The target was a putative bacterial 3-demethylubiquinone-9 3-methyltransferase of the glyoxalase superfamily. Its binding site combined a methionine-rich helical surface with neighbouring strands and loops.

Target sequence: MTTINPALLYGGNAEEALDYYSSIFDDSEVLSADRWGPGFDTPEGTLLAATIRIGSLTFTLINGYDAGFTDSVSFQVSCADQAEVDYFWDALTKDGEESQCGWLHDRFGMAWQIVPVQMPGFLGDPDPARAQAAMQAMMGMKKLVIADFESAMDAVGA

Starting 65-residue minibinder: SEEEMEEALEEVEERMEFIQEMFEELIEELEGEDPDKAEKMYRPMPQYLAMVKEQMLEEVREEFQ

Here is the predicted structure of the unmutated complex.
């Protein structure tokens, strides 16, 4: 069976990334970790590559040179409620960078979006005035906040 | 019925056109106030419009099974 998995190249800090993602995502499992043996210029035990399952995806983390990540590739986290949004936002932006409308860069420069599952329903509300209010509220957010969508939408009929 | 489902799918398209136009208009207004922020909205806009449409289509499929 053909499988396709993302492979991420880290600039010498792939073990830090592996530990970091493992600590953030409860639904994760380190599947393998290959390390340099003795007799090489690279110190023995240095991570060469690892595989980790996070949710439904299996990632290969490669220890190599610092090529950098671009916004052309990103991973979206679908959150059931505000507690999950807050948790992942705080964890992934630690030593990273907040951006607009649920986007962020983690401390390694990898792009993520933290999105509550309710968000498409807010933006697609059958009442056009409520949908517009939701959209306008979202354009002012970095972290997406369910209550702020709801407050903006509810104010339309007030 | 098949006819009712087709009407619902056409309504999804009409609603999505309205939502997309509204999103574009709000971004244009933002360009006048904060052009750097407005430029950044072009990444989430197409992504989130696609998510909205997919949810509407799923609701139609669930209603008409």
């Amino acid at each position: 069976m053909t499988t396709i998995n993302p492979a991420l190249l880290y600039g010498g800090n792939a073990e830090e990334a592996l530990d970091y993602y493992s600590s953030i995502f409860d639904d994760s499992e380190v599947l393998s970790a290959d390390r340099w043996g003795p007799g090489f210029d690279t110190p023995e035990g240095t991570l060469l590559a690892a595989t980790i399952r996070i949710g439904s995806l299996t990632f290969t983390l490669i220890n190599g040179y610092d090529a950098g990540f671009t916004d052309s590739v990103s991973f979206q986290v679908s959150c059931a409620d505000q507690a999950e949004v807050d948790y992942f936002w705080d964890a992934l932006t630690k030593d990273g960078e907040e951006s607009q409308c649920g986007w962020l860069h983690d401390r390694f420069g990898m792009a993520w979006q933290i999105v509550p599952v309710q968000m498409p329903g807010f933006l697609g509300d059958p009442d056009p005035a409520r949908a517009q209010a939701a959209m306008q509220a979202m354009m002012g957010m970095k972290k997406l906040v369910i209550a702020d969508f709801e407050s903006a939408m509810d104010a339309v009929g007030a | 019925s098949e006819e009712e489902m087709e009407e619902a799918l056409e309504e999804v398209e009409e609603r999505m056109e309205f939502i997309q136009e509204m999103f574009e208009e709000l971004i244009e207004e933002l360009e006048g106030e904060d052009p750097d922020k407005a430029e950044k909205m072009y990444r989430p806009m197409p992504q989130y419009l696609a998510m909205v449409k997919e949810q509407m289509l799923e609701e139609v499929r669930e209603e008409f099974q």

All structures and binding effects here were computed, not measured, and may be mistaken.

Binder helix 1 lay mainly along target residues P128 to M139, while helix 2 crossed the strands around Q100 and W103 and the helical stretch from M119 to G124. Below, residues numbered up to 65 are the binder's, and all higher numbers are the target's. Each variant was made from, and compared with, the best design so far, called the incumbent.

The first replacement, Q55->W, changed a helix 2 residue that rested on target P120. The predicted verdict for binding was no real change. Tryptophan reached G121 as well as P120, but the extra surface apparently added little, and the starting design stayed.

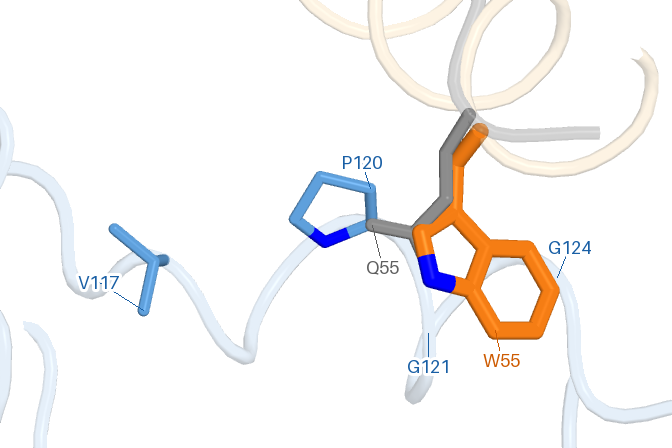
Q55->W, with the old side chain in gray, the new one in orange and target V117, P120, G121 and G124 in blue. Here and below, any dashes link polar atoms that lie close in one sampled model; the discussion ignores those that don't recur across predictions.

V52->F enlarged a helix 2 valine seated against P120 and L123. Its modelled binding was judged far worse than the incumbent's. No reliable bound arrangement emerged, perhaps because this space could not hold an aromatic ring.

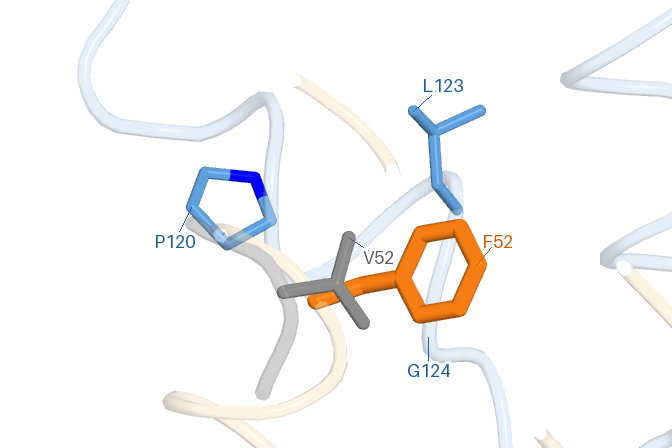
V52->F beside target P120, L123 and G124.

Consider Y48->H, where the helix 2 tyrosine had hydrogen-bonded to the C101 backbone and touched V115, M119 and M138. The replacement worsened predicted binding. Histidine kept the hydrogen bond and the methionines but lost V115, suggesting that a smaller, more polar ring filled this hydrophobic site less well.

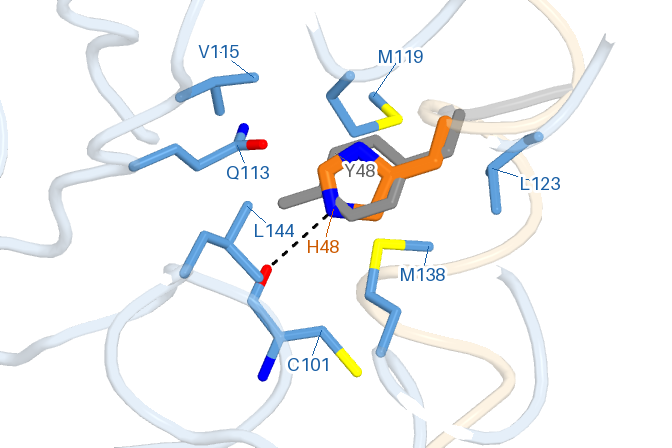
Y48->H among target C101, V115, M119 and M138.

K40->R/Y48->R/V52->S altered the same tyrosine and valine, plus a lysine lying against Q100. This variant was predicted to associate far less readily, and could not be placed with confidence. Burying a charge at 48 and losing nonpolar surface at 52 were both plausible causes.

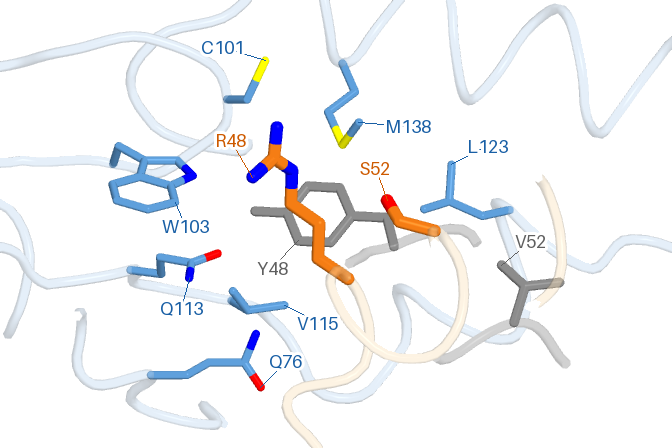
Y48->R/V52->S with target C101, V115, L123 and M138.

M22->F replaced a helix 1 methionine touching A131, Q132 and M135. It was computed to be affinity-neutral. Phenylalanine lost A131 while binder I19 gained M135, possibly an even trade.

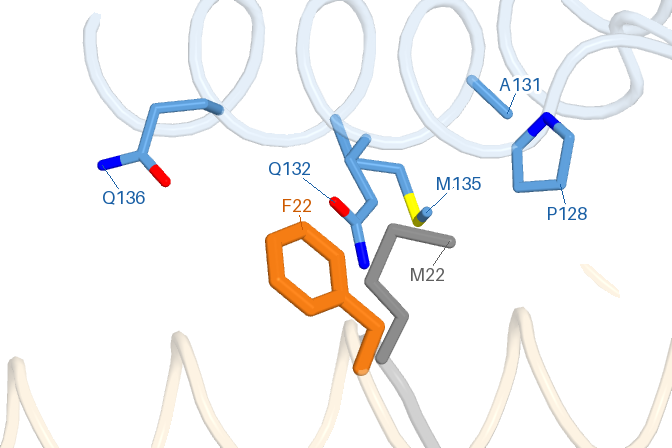
M22->F near target A131, Q132 and M135.

In R15->S/R43->N/P44->T, the old R15 had hydrogen-bonded to the G124 backbone and P44 had touched C101. R43 had formed a salt bridge with D71, bonded to S99 and leaned on W103. The predicted verdict was little change in binding. S15 and N43 made no lasting contacts, while T44 hydrogen-bonded to W103. Either the arginines contributed little, or new contacts offset their loss.

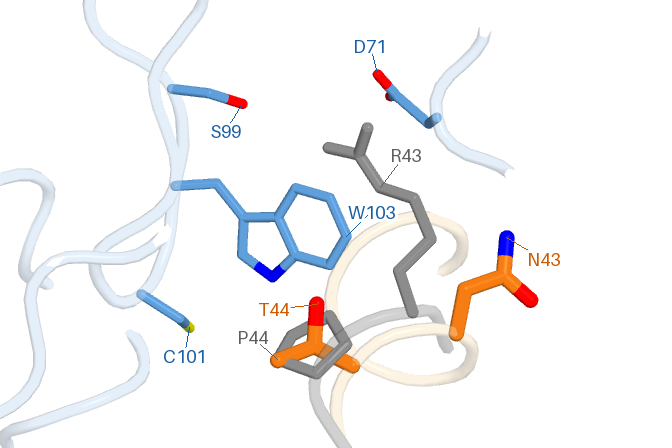
R43->N/P44->T with target D71, S99, C101 and W103.

F18->Y/P44->S/Q55->K changed residues resting on P128, C101 and P120, respectively. Modelled binding was judged about equivalent. Y18 let go of P128, S44 hydrogen-bonded to W103, and K55 stayed on P120, so small gains and losses may have cancelled.

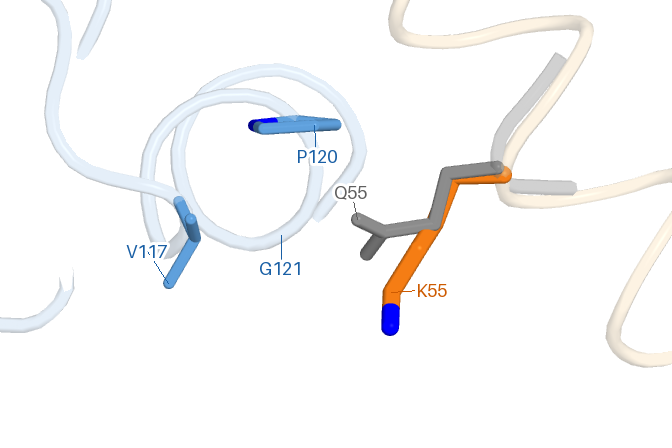
Q55->K beside target V117, P120 and G121.

Consider I19->L, at a helix 1 position that only grazed L123, G124 and M135. It improved predicted binding, and this variant became the incumbent. Leucine itself merely brushed L123, A131 and M135, which hardly explained the gain. However, binder M45 now met M135 and M138, while F23 left M138 and M139, so moving the side-chain branch may have let the helices settle differently.

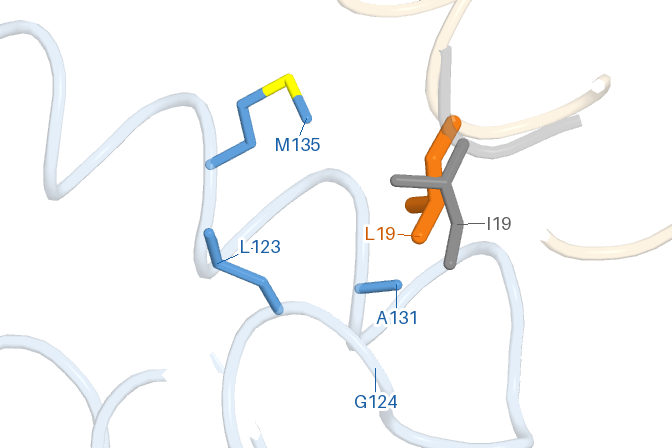
I19->L among target L123, G124, A131 and M135.

Y48->V removed the ring that spanned V115, M119 and M138 and the hydroxyl that bonded to C101. The variant was expected to associate less readily than the new incumbent. Valine retained only the methionines. As with histidine, the likely shortcoming was reach, here compounded by a lost hydrogen bond.

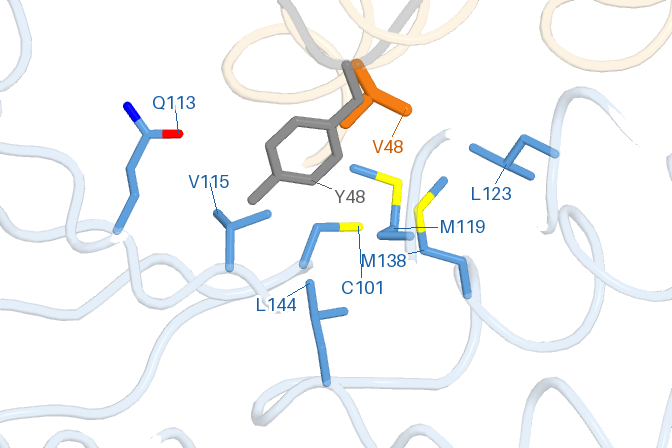
Y48->V among target C101, V115, M119 and M138.

Q47->N shortened a helix 2 amide that hydrogen-bonded to Q113. The replacement was affinity-neutral in prediction and was not kept. Asparagine bonded to both Q76 and Q113, while binder M51 lost Q76. Either amide seemed to suit these polar strand residues.

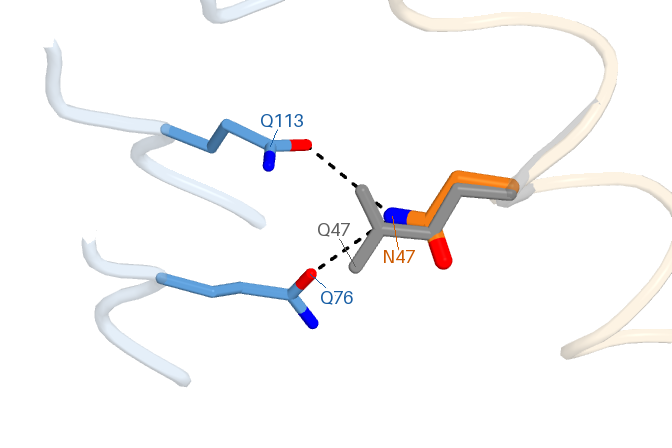
Q47->N facing target Q76 and Q113.

L19->W put a bulky ring where leucine lightly touched L123, A131 and M135. The predicted verdict for binding was severe impairment. Tryptophan pressed against L123 and M135, and binder M51 lost Q76 and M119. The ring may have wedged the binder out of its former seating.

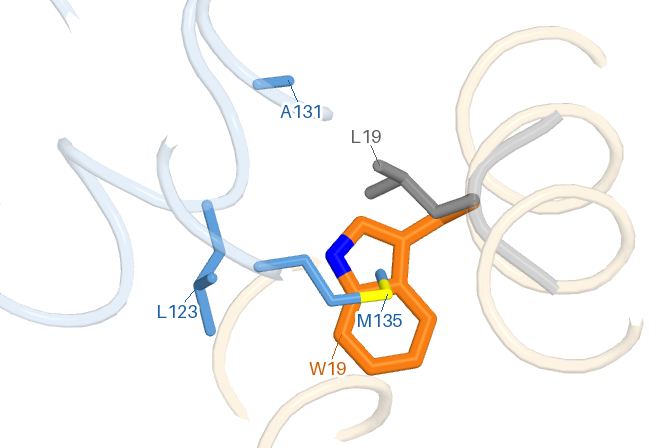
L19->W beside target L123, A131 and M135.

M22->T/L26->T/Q55->S changed a methionine on Q132 and M135, a leucine on M135, Q136 and M139, and a glutamine on P120. Computed binding was judged worse. T22 kept its partners, but T26 held only M139 and S55 scarcely reached P120. Thinner hydrophobic cover at 26 was a reasonable suspect, though it was not tested alone.

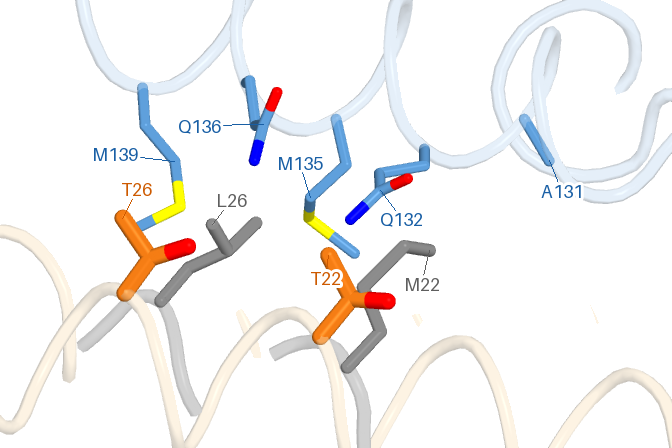
M22->T/L26->T along target Q132, M135, Q136 and M139.

Consider L19->E/K37->R/M45->A. L19 had skimmed L123, A131 and M135, K37 had touched Q100 and bonded to the M139 backbone, and M45 had lain on M135 and M138. Together the replacements greatly worsened predicted binding, leaving no trustworthy model of the complex. A carboxylate in nonpolar surroundings and the lost methionine packing could both have contributed.

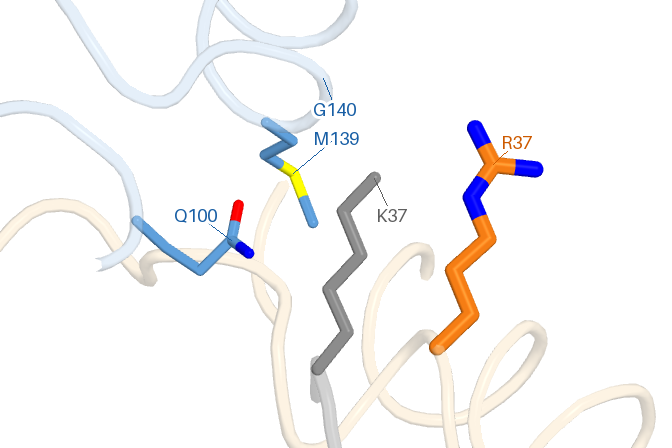
K37->R near target Q100, M139 and G140, with the variant laid onto the incumbent's pose.

F23->Y added a hydroxyl to a helix 1 ring resting on M135. The variant was predicted to associate about as readily as the incumbent, which stayed. Tyrosine kept M135, and its hydroxyl seemed tolerated, although binder K37 lost its bond to M139.

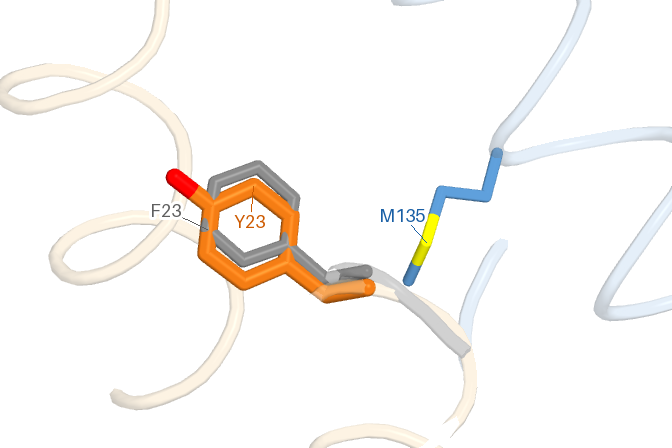
F23->Y beside target M135.

I27->M/M41->L/R43->N replaced an isoleucine grazing M139, a methionine on Q100, C101 and M139, and the arginine engaging D71, S99 and W103. The set was computed to be affinity-reducing. M27 now rested on M139 and L41 kept its partners, but N43 disengaged. Because R43->N had also appeared in a neutral variant, the lost salt bridge was an uncertain explanation.

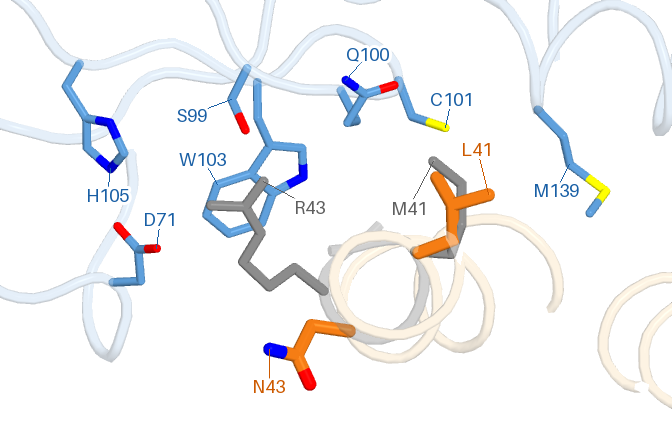
M41->L/R43->N with target D71, Q100, C101, W103 and M139.

P44->W replaced a helix 2 proline touching C101 and W103. The predicted verdict for binding was improvement, and W44 joined L19 in the incumbent. Tryptophan extended the contact to Q100, which binder K40 and M41 gave up. Broader packing probably helped, and removing a proline may also have steadied the helix, although the earlier combinations carrying serine or threonine here had brought no gain.

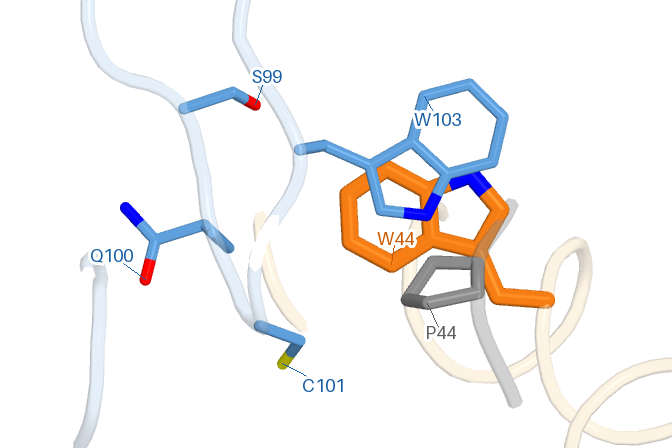
P44->W against target S99, Q100, C101 and W103.

E31->A removed a helix 1 charge that had no stable target partner. Modelled binding was judged equivalent, and glutamate was retained. Alanine found no partner either, as expected outside the interface.

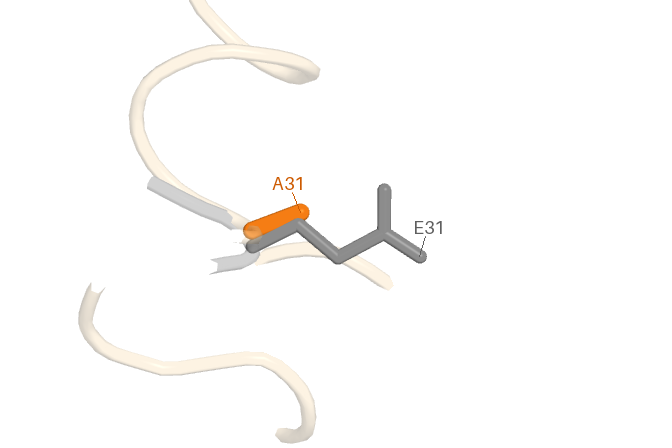
E31->A, with no target residue near enough to be drawn.

Consider M22->V/I27->V/W44->I, where M22 had touched A131 and Q132, I27 had brushed M139, and W44 had covered Q100, C101 and W103. The combination improved predicted binding, and all three were carried forward. V22 met Q132 and M135, V27 still brushed M139, and I44 kept tryptophan's partners. Binder M41 regained Q100, and M45 gained M138 and M139. Smaller nonpolar side chains may have allowed a closer fit, but none could be credited individually.

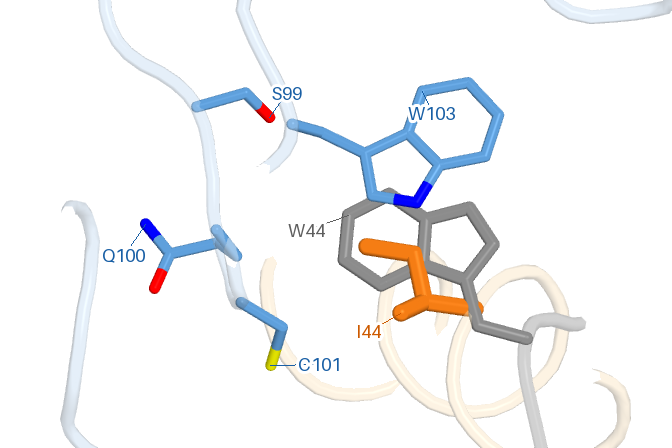
W44->I against target S99, Q100, C101 and W103.

I44->Q made the residue covering Q100, C101 and W103 polar. The variant was predicted to associate less readily, so isoleucine stayed. Glutamine hydrogen-bonded to S99 but lost Q100, and binder Y48 lost a bond to Q113. The new hydrogen bond apparently did not repay these losses and the cost of taking an amide out of water.

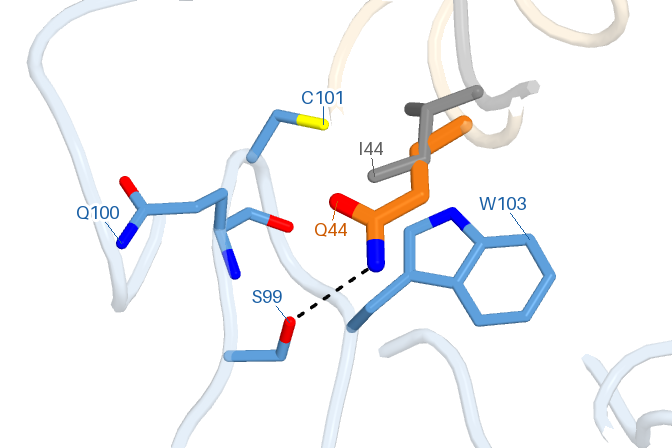
I44->Q against target S99, Q100, C101 and W103.

The best design overall carried I19->L/M22->V/I27->V/P44->I. It was predicted to bind far better than the start, with a confidently modelled interface.

Final sequence: SEEEMEEALEEVEERMEFLQEVFEELVEELEGEDPDKAEKMYRIMPQYLAMVKEQMLEEVREEFQ

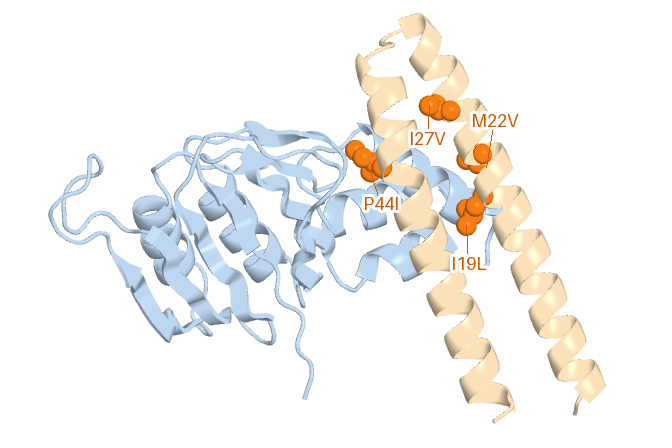
The whole final complex, with the target in pale blue, the binder in pale orange and side chains that differ from the start as orange spheres.

The predictions favored a closely fitted hydrophobic face over target M135, M138 and M139, supplied by binder L19, V22, F23, L26, M41 and M45. Leucine was preferred at 19, while 22 accepted nonpolar side chains of several sizes. On helix 2, they favored tyrosine at 48, which joined hydrophobic packing to hydrogen bonds with C101 and Q113, a compact valine at 52, and a nonpolar residue such as isoleucine at 44. Either amide served at 47, and single replacements at 31 and 55 mattered little. They argued against aromatic bulk at 19 or 52, smaller side chains at 48, and glutamine at 44. Less certainly, since the evidence came from combined replacements, they also disfavored charge at 19 or 48 and small polar residues at 26 or 52.